# Substitutions in a minibinder against a clostridial CXXX repeat peptide modification system protein

Target, CXXX repeat peptide modification system protein from Clostridium: MLGVLKVFKEKLGNLKLNEREEILMLLERKWALEELMDALDSQPYSDEEKKDLHIRIVADLEKNQVAYKKWMSDITEKYHWKIGDEARCKIDFNTSEIFIVQQSE

Starting binder: MKKAKKKSIKELASYERAVKRYAEFNGIDEDPDEIDEDSPEFKKFRKKSRDYLDEIFEELVEE

Computed backbone of the complex, before any changes:
């Protein structure tokens, strides 16, 4: 069977409201910082202002990533979920469901 | 503004990023072409994202 891979989702469980809100805030902040970083060069700021803002954005993104890793570690320990590859971990924020997206063999 | 080449930060997010982020918000791993761009839900999501972006920018400037 040539090159056809099916993607399927394995539900791990549901996040509690506080857990969902915590990760959503981290995700929304990441999105905002990425947007600001990409838009910064086209803004009417001095080169010095752009340099300072870029440094602050990068630092904030690093803090955000640390918080994300801690959240992931805490949630997997709490629920004993096996999340080997975080990139395959998806959350439906409408339903609070968390699952792993996998390719079928 | 007749030409928007020096827009505010909140007007600069690309459509492609907005669609991808909305798909991510809905737990969608697939191509976002299935998203209804005219839906009230998508428009609300984009507005909230833009308002938050402005808030984050203010925080960065005040530091």
């Amino acid at each position: 069977m040539l090159g056809v891979l099916k993607v399927f989702k394995e539900k791990l469980g549901n996040l509690k409201l506080n857990e969902r809100e915590e990760i959503l805030m981290l995700l929304e902040r990441k999105w905002a910082l990425e947007e600001l970083m990409d838009a910064l060069d086209s803004q009417p700021y001095s080169d010095e202002e752009k340099k300072d803002l870029h440094i602050r954005i990068v630092a904030d993104l690093e803090k955000n990533q640390v918080a994300y890793k801690k959240w992931m570690s805490d949630i997997t320990e709490k629920y004993h979920w096996k999340i080997g590859d975080e990139a395959r971990c998806k959350i439906d924020f409408n339903t609070s469901e968390i699952f792993i997206v996998q390719q079928s063999e | 503004m007749k030409k928007a080449k020096k827009k505010s930060i909140k007007e600069l997010a690309s459509y492609e990023r907005a669609v991808k982020r909305y798909a991510e918000f809905n737990g969608i791993d697939e191509d976002p072409d299935e998203i209804d761009e005219d839906s009230p839900e998508f428009k609300k999501f984009r507005k909230k994202s833009r308002d938050y972006l402005d808030e984050i920018f203010e925080e960065l400037v005040e530091e």

All structures and outcomes here were computed from predicted complexes, not measured.

## Helix 2 and the tip of helix 1

Round 1 changed binder Asn26 to Leu, Tyr52 to Leu and Glu63 to Gln, and predicted binding went up. Leu26 gave up a hydrogen bond to target Asn94, and Leu52 kept only Glu28 of the tyrosine's target partners, Glu28, Arg29 and Ala32. Gln63 retained a backbone hydrogen bond to target Arg56 and added packing there. These mixed changes did not explain the gain well. All three substitutions entered the baseline.

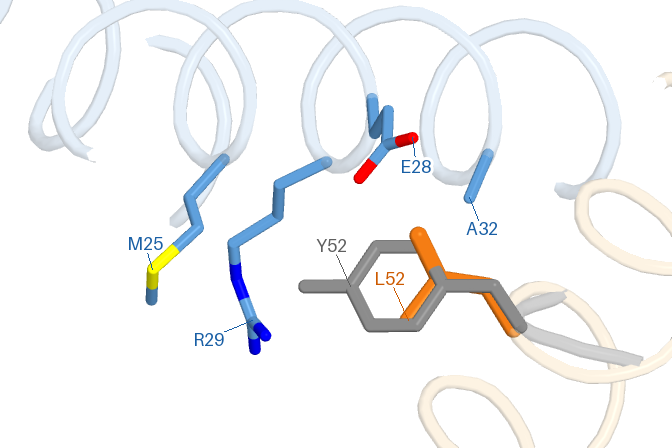
Tyr52 to Leu near target Glu28, Arg29 and Ala32, with the old side chain gray, the new one orange and target residues blue. Each close-up shows one of several predicted models, with close polar atoms joined by dashes; a bond that most other predictions lack is treated as absent in the text.

In round 2, the variant with Lys3 to Glu, Leu60 to Gln and Val61 to Ala was predicted to bind much less strongly than the baseline. Positions 3 and 61 had little contact to lose. Gln60 reached target Leu36 and hydrogen-bonded to Asp60, but lost the leucine's packing against Arg56 and Ile57, perhaps a poor trade.

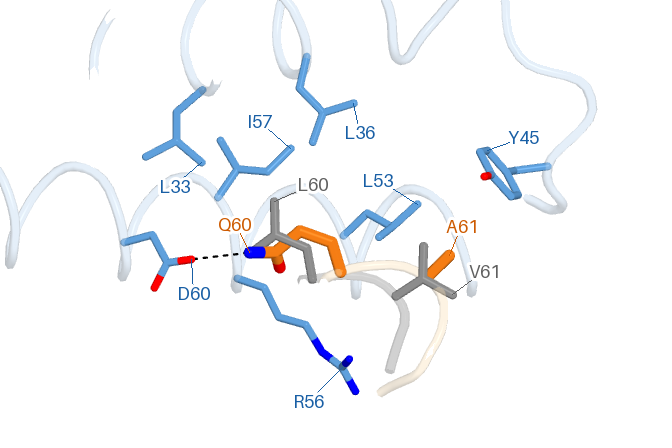
Leu60 to Gln and Val61 to Ala near target Leu36, Arg56, Ile57 and Asp60.

With Arg21 to Met, Leu26 to Asn, Asp29 to Arg and Leu52 to Ala in round 3, the modelled binder appeared to fall far below the baseline. No reliable complex was predicted. Methionine could not have replaced Arg21's salt bridges to target Glu34 and Glu35, and binder Arg29 put a positive charge where aspartate had paired with target Lys90.

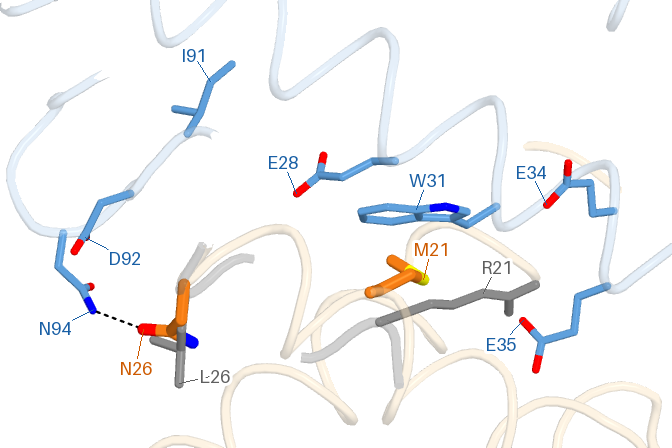
Arg21 to Met and Leu26 to Asn near target Trp31, Glu34, Glu35 and Asn94.

When round 4 applied Lys48 to Glu, Phe57 to Tyr and Glu59 to Phe, computed binding went down. Binder positions 48 and 59 lost their salt bridges to target Glu28 and Arg29, respectively. Tyr57 hydrogen-bonded to target Tyr45, which apparently did not compensate.

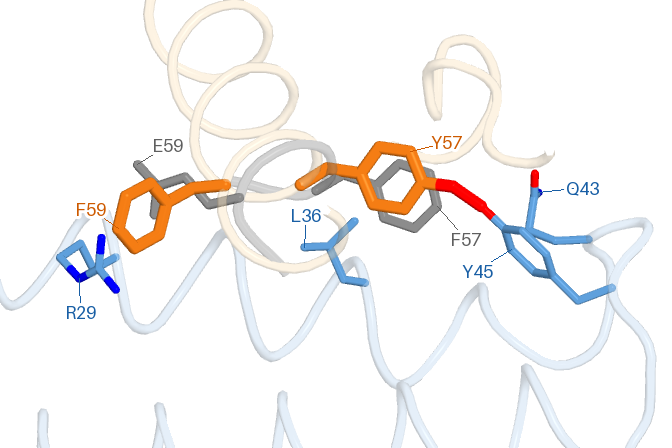
Phe57 to Tyr and Glu59 to Phe near target Arg29, Leu36 and Tyr45.

## The target's strands and central helix

Round 5's variant, with Arg17 to Lys, Phe25 to Val, Leu26 to Asn and Gly27 to Tyr, was predicted to bind less strongly. Lys17 kept the salt bridge to target Asp38 but not to Glu35. Val25 lost contact with target Leu24 and the backbone hydrogen bond to Phe93, while Tyr27 lost glycine's backbone bonds to target Lys9 and Ile91. The larger residue may have prevented this turn from approaching the strands closely.

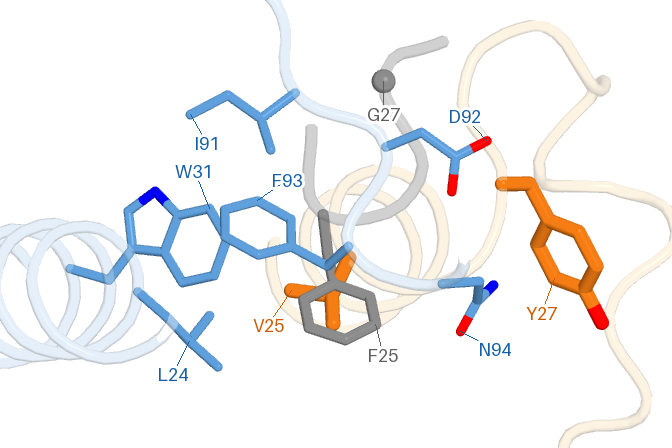
Phe25 to Val and Gly27 to Tyr near target Leu24, Trp31, Ile91 and Phe93.

With Lys3 to Arg, Arg17 to His, Leu53 to Tyr and Val61 to Thr, the round 6 binder was predicted to underperform the baseline. His17, shorter and mostly neutral, formed neither of arginine's salt bridges. Tyr53 stayed against target Glu35 and Leu36 but lost Ala32, suggesting an awkward fit for a ring. Thr61 touched target Leu53, and binder Arg3 made no lasting contact.

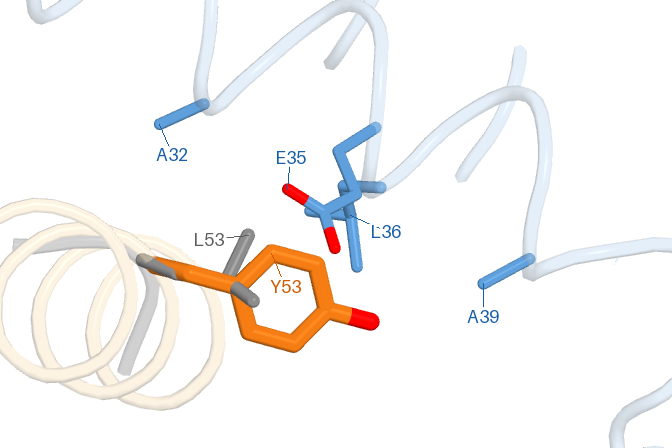
Leu53 to Tyr near target Ala32, Glu35 and Leu36.

Round 7 introduced Arg21 to Met, Leu26 to Tyr and Leu53 to Phe, and predicted binding dropped steeply. The model could not place the binder with confidence. Losing Arg21's charge and crowding target Ala32 with a ring at binder position 53 were both plausible causes.

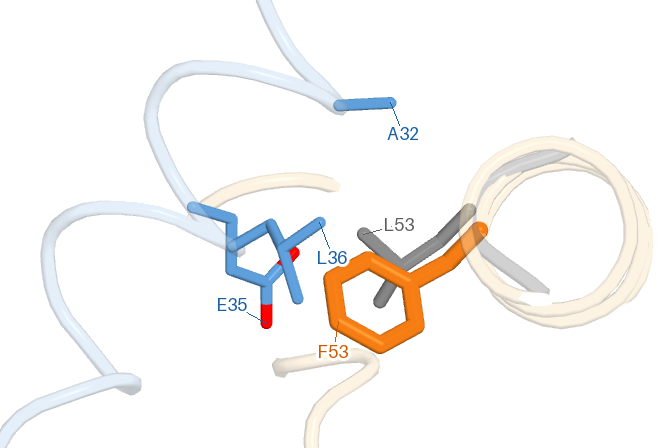
Leu53 to Phe near target Ala32, Glu35 and Leu36.

In round 8, the variant with Lys6 to Tyr, Asp29 to Glu, Leu52 to Phe and Glu59 to Asp was expected to bind more weakly. Tyr6 gained packing against target Leu36 and Gln43, and Phe52 against Arg29. However, binder Glu29 lost the salt bridge to target Lys90, and Asp59 the one to target Arg29. Both had kept their charge, so side-chain length seemed to matter too.

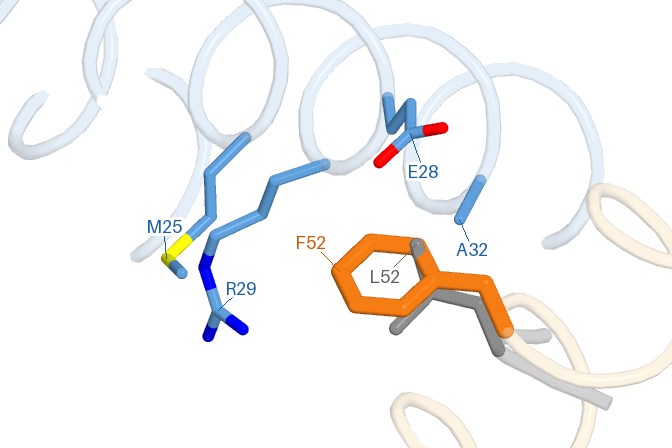
Leu52 to Phe near target Glu28, Arg29 and Ala32.

## The N-terminal end and the core of the interface

With Lys6 to Tyr and Ile9 to Val in round 9, the binder appeared to outbind the baseline in the prediction. Tyr6 had no lasting partner this time, Val9 only grazed target Leu36, and hydrogen bonds to target Ser42 and Lys9 disappeared. The contacts did not account for the improvement. Both substitutions were carried forward.

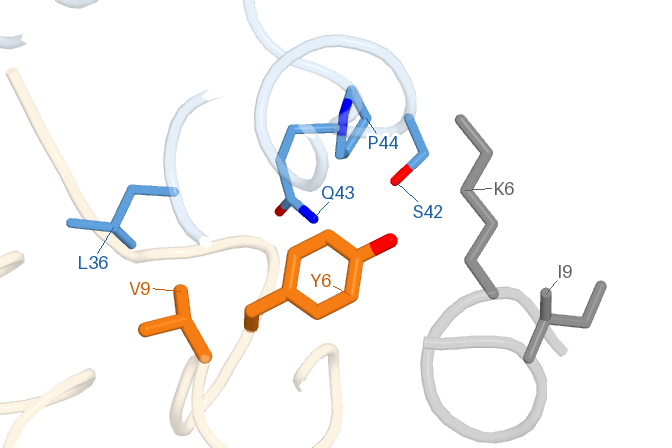
Lys6 to Tyr and Ile9 to Val near target Leu36 and Gln43, with the old binder laid onto the new pose.

When round 10 changed Arg17 to Gln and Glu59 to Gln, modelled binding fell. Gln17 replaced salt bridges to target Glu35 and Asp38 with a hydrogen bond to Asp38, and Gln59 merely brushed target Arg29. Polarity without charge seemed insufficient, although the two effects could not be separated.

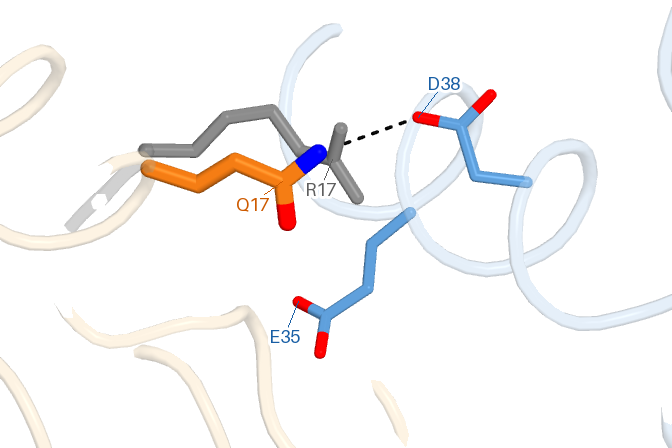
Arg17 to Gln near target Glu35 and Asp38.

Round 11's variant, with Tyr6 to Glu and Phe25 to Pro, was predicted to bind far less strongly. It yielded no trustworthy pose. Tyr6 had lacked a stable partner, so suspicion fell on Pro25, which removed the ring lying against target Leu24 and Phe93 and could have distorted the end of helix 1.

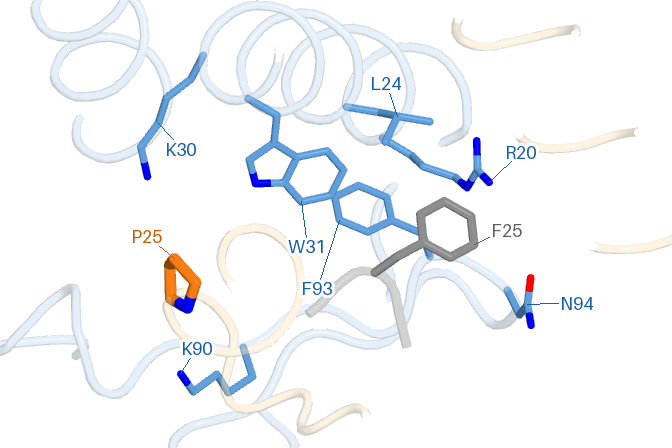
Phe25 to Pro near target Leu24 and Phe93, with the variant laid onto the earlier design's pose.

With Arg21 to Phe, Leu53 to Met and Ile56 to Leu, the round 12 binder appeared to trail the baseline badly in the prediction. Its placement was uncertain. The helix 2 substitutions preserved hydrophobic character, whereas Phe21 offered no charge to target Glu34 and Glu35, making it the likelier cause.

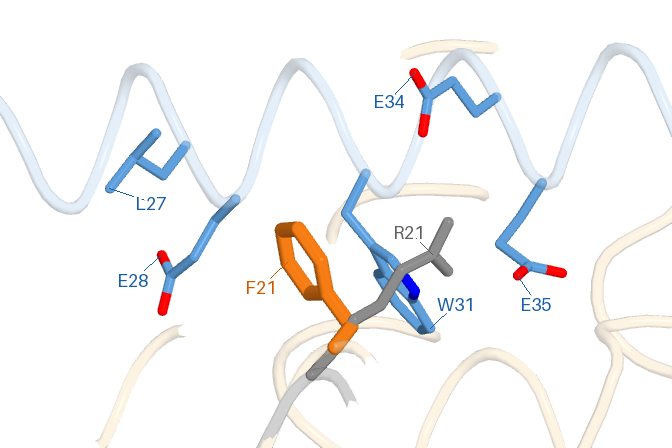
Arg21 to Phe near target Trp31, Glu34 and Glu35.

## Around target Leu36 and Phe93

Round 13 applied Leu12 to Ser and Leu53 to Ile, and predicted binding stayed about flat. Ile53 kept leucine's contacts with target Ala32, Glu35 and Leu36. Ser12 lost target Ala39, but binder Tyr6 now lay against it, possibly making up the difference. Neither substitution was kept.

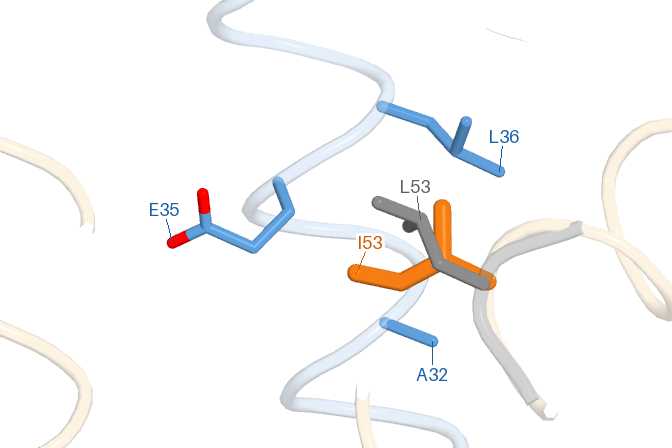
Leu53 to Ile near target Ala32, Glu35 and Leu36.

In round 14, the variant with Phe25 to Met, Leu26 to Val, Lys48 to Met and Leu60 to Ile was expected to bind much less strongly. No dependable complex emerged, leaving the cause open. The substitutions had removed the ring beside target Phe93 and the charge facing target Glu28, and reshaped the side chain next to target Arg56.

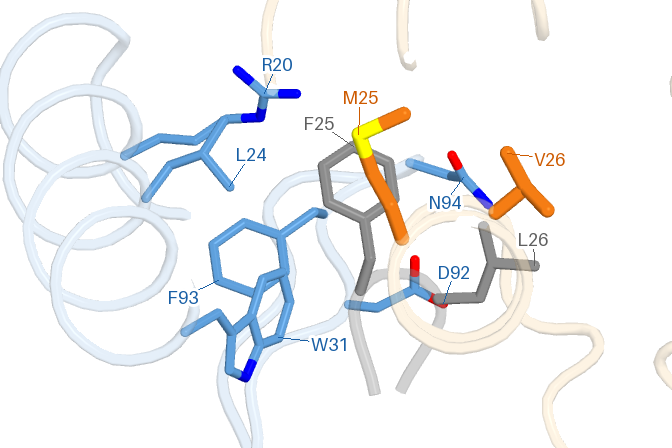
Phe25 to Met and Leu26 to Val near target Leu24, Phe93 and Asn94.

With Phe25 to Tyr, Ile28 to Pro, Leu53 to Ile and Phe57 to Leu in round 15, the binder was predicted to outbind the baseline. Tyr25 and Ile53 preserved their predecessors' contacts, while Leu57 kept target Leu36 but lost Tyr45. Pro28 nestled against target Lys9, Lys90 and Phe99, where isoleucine had made no lasting contact, and binder Asp29 gained a salt bridge to Lys9. A stiffer, better seated loop may have outweighed hydrogen bonds lost to target Trp31 and Ile91, though proline was not tested alone. All four substitutions joined the baseline.

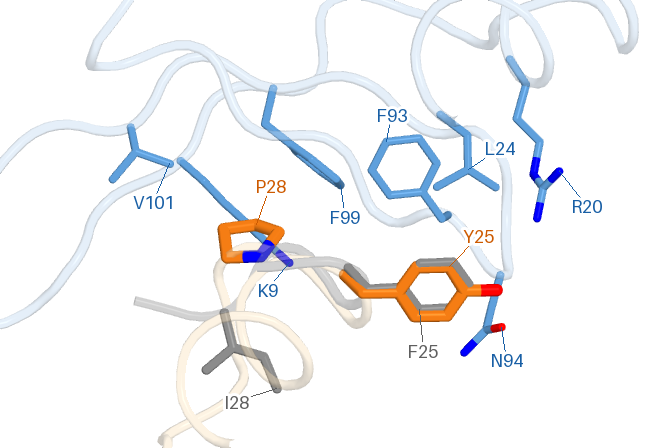
Phe25 to Tyr and Ile28 to Pro near target Lys9, Leu24, Phe93 and Phe99.

## Around target Trp31 and Glu28

When round 16 introduced Arg21 to Lys, Leu52 to Tyr, Val61 to Gln and Gln63 to Ser, computed binding went down sharply. Tyr52, Gln61 and Ser63 hydrogen-bonded to target Arg29, Tyr45 and Arg56, respectively. Lys21 held target Trp31 and Glu35 but lost Glu34, suggesting that arginine's broader charged group mattered. The contacts only partly explained so large a drop.

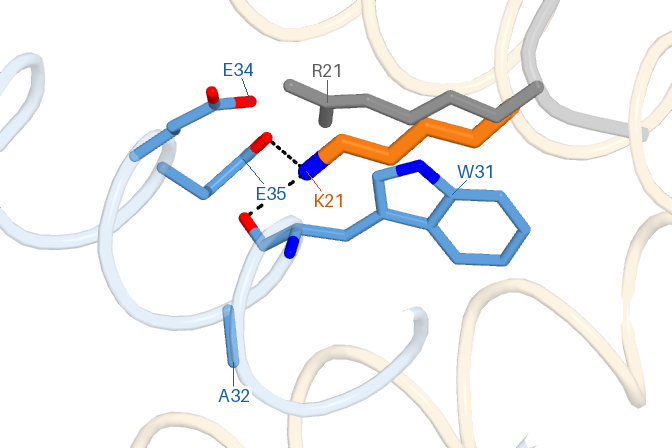
Arg21 to Lys near target Trp31, Glu34 and Glu35.

Round 17's variant, with Leu26 to Lys, Pro28 to Glu, Leu52 to Met and Glu59 to Ile, was predicted to bind less strongly. Contacts at positions 26 and 52 changed little. Binder Glu28 lost proline's packing, and neighboring Asp29 let go of target Lys9. Ile59 could not form the salt bridge to target Arg29, so either site might have contributed.

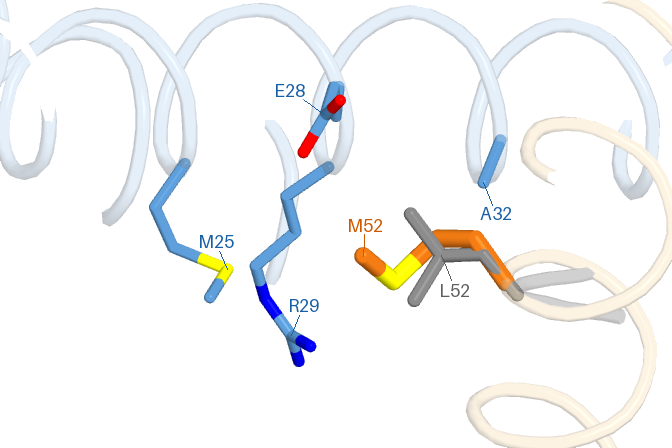
Leu52 to Met near target Glu28, Arg29 and Ala32.

With Arg17 to Tyr, Arg21 to Glu, Leu26 to Phe and Leu60 to Thr, the round 18 binder was computed to be far weaker than the baseline. It adopted a different pose, without the arginines' salt bridges. Tyr17 lay against target Trp31 and its neighbors, and Glu21 sat near the like charge of target Glu28. Phe26 and Thr60 made little or no contact. Removing both positive charges probably unseated helix 1.

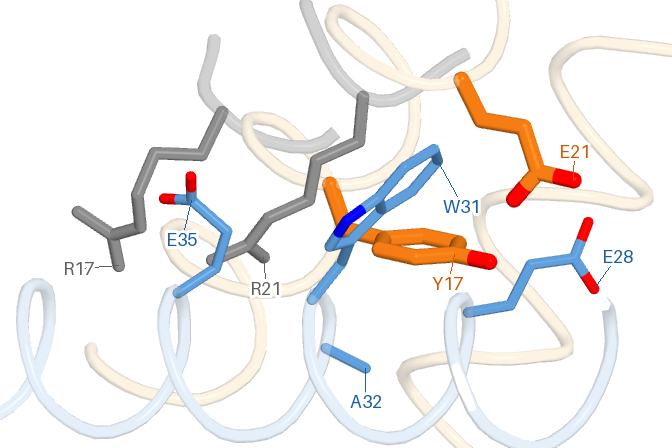
Arg17 to Tyr and Arg21 to Glu near target Glu28, Trp31 and Glu35, with the old binder laid onto the new pose.

Round 19 changed Arg21 to Tyr, Tyr25 to His, Lys48 to Leu and Ile56 to Val, and predicted binding fell a long way. The pose shifted. Tyr21 still touched target Trp31 but formed no salt bridges, His25 only skimmed target Phe93, and Leu48 lost target Glu28. Val56 added contacts with target Ala32 and Leu36, apparently too little to offset these losses.

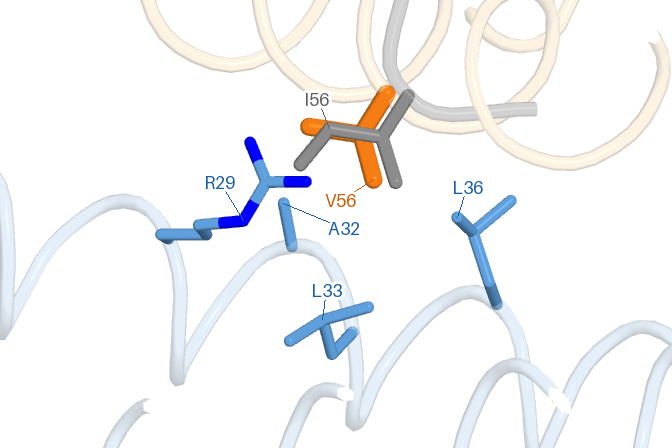
Ile56 to Val near target Arg29, Ala32, Leu33 and Leu36.

## What the target wants from a binder

The best design came from round 15 and combined the substitutions of rounds 1, 9 and 15. It had a confidently modelled interface and was predicted to bind far better than the start.

Final binder: MKKAKYKSVKELASYERAVKRYAEYLGPDEDPDEIDEDSPEFKKFRKKSRDLIDEILEELVEQ

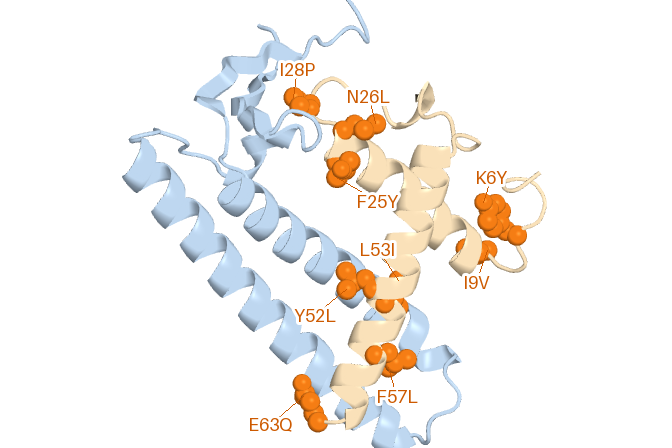
The final complex, with the target pale blue, the binder pale orange and side chains that differ from the start as orange spheres.

Substitutions always came in groups, so these preferences are inferences. The predictions favored arginines at binder positions 17 and 21, facing target Glu34, Glu35 and Asp38, with Arg21 also lying against Trp31. Every variant that replaced Arg21, even with lysine, fared much worse. The predictions also favored binder Lys48 opposite target Glu28, and Glu59 opposite target Arg29.

Toward the target's strands, the predictions favored Phe or Tyr at binder position 25 against target Leu24 and Phe93, followed by a loop with Gly27, Pro28 and Asp29 beside target Lys9. Along helix 2 they favored aliphatic side chains: Leu52, Leu or Ile at 53, Ile56 and Leu57 over the target's Ala32 to Leu36 stretch, and Leu60 by target Arg56 and Ile57.

The predictions disfavored neutralizing or shortening the salt-bridging residues, placing a ring at binder position 53, and losing the six-membered ring at 25. Added hydrogen bonds at the edge of the interface did not rescue variants that gave up central salt bridges or packing.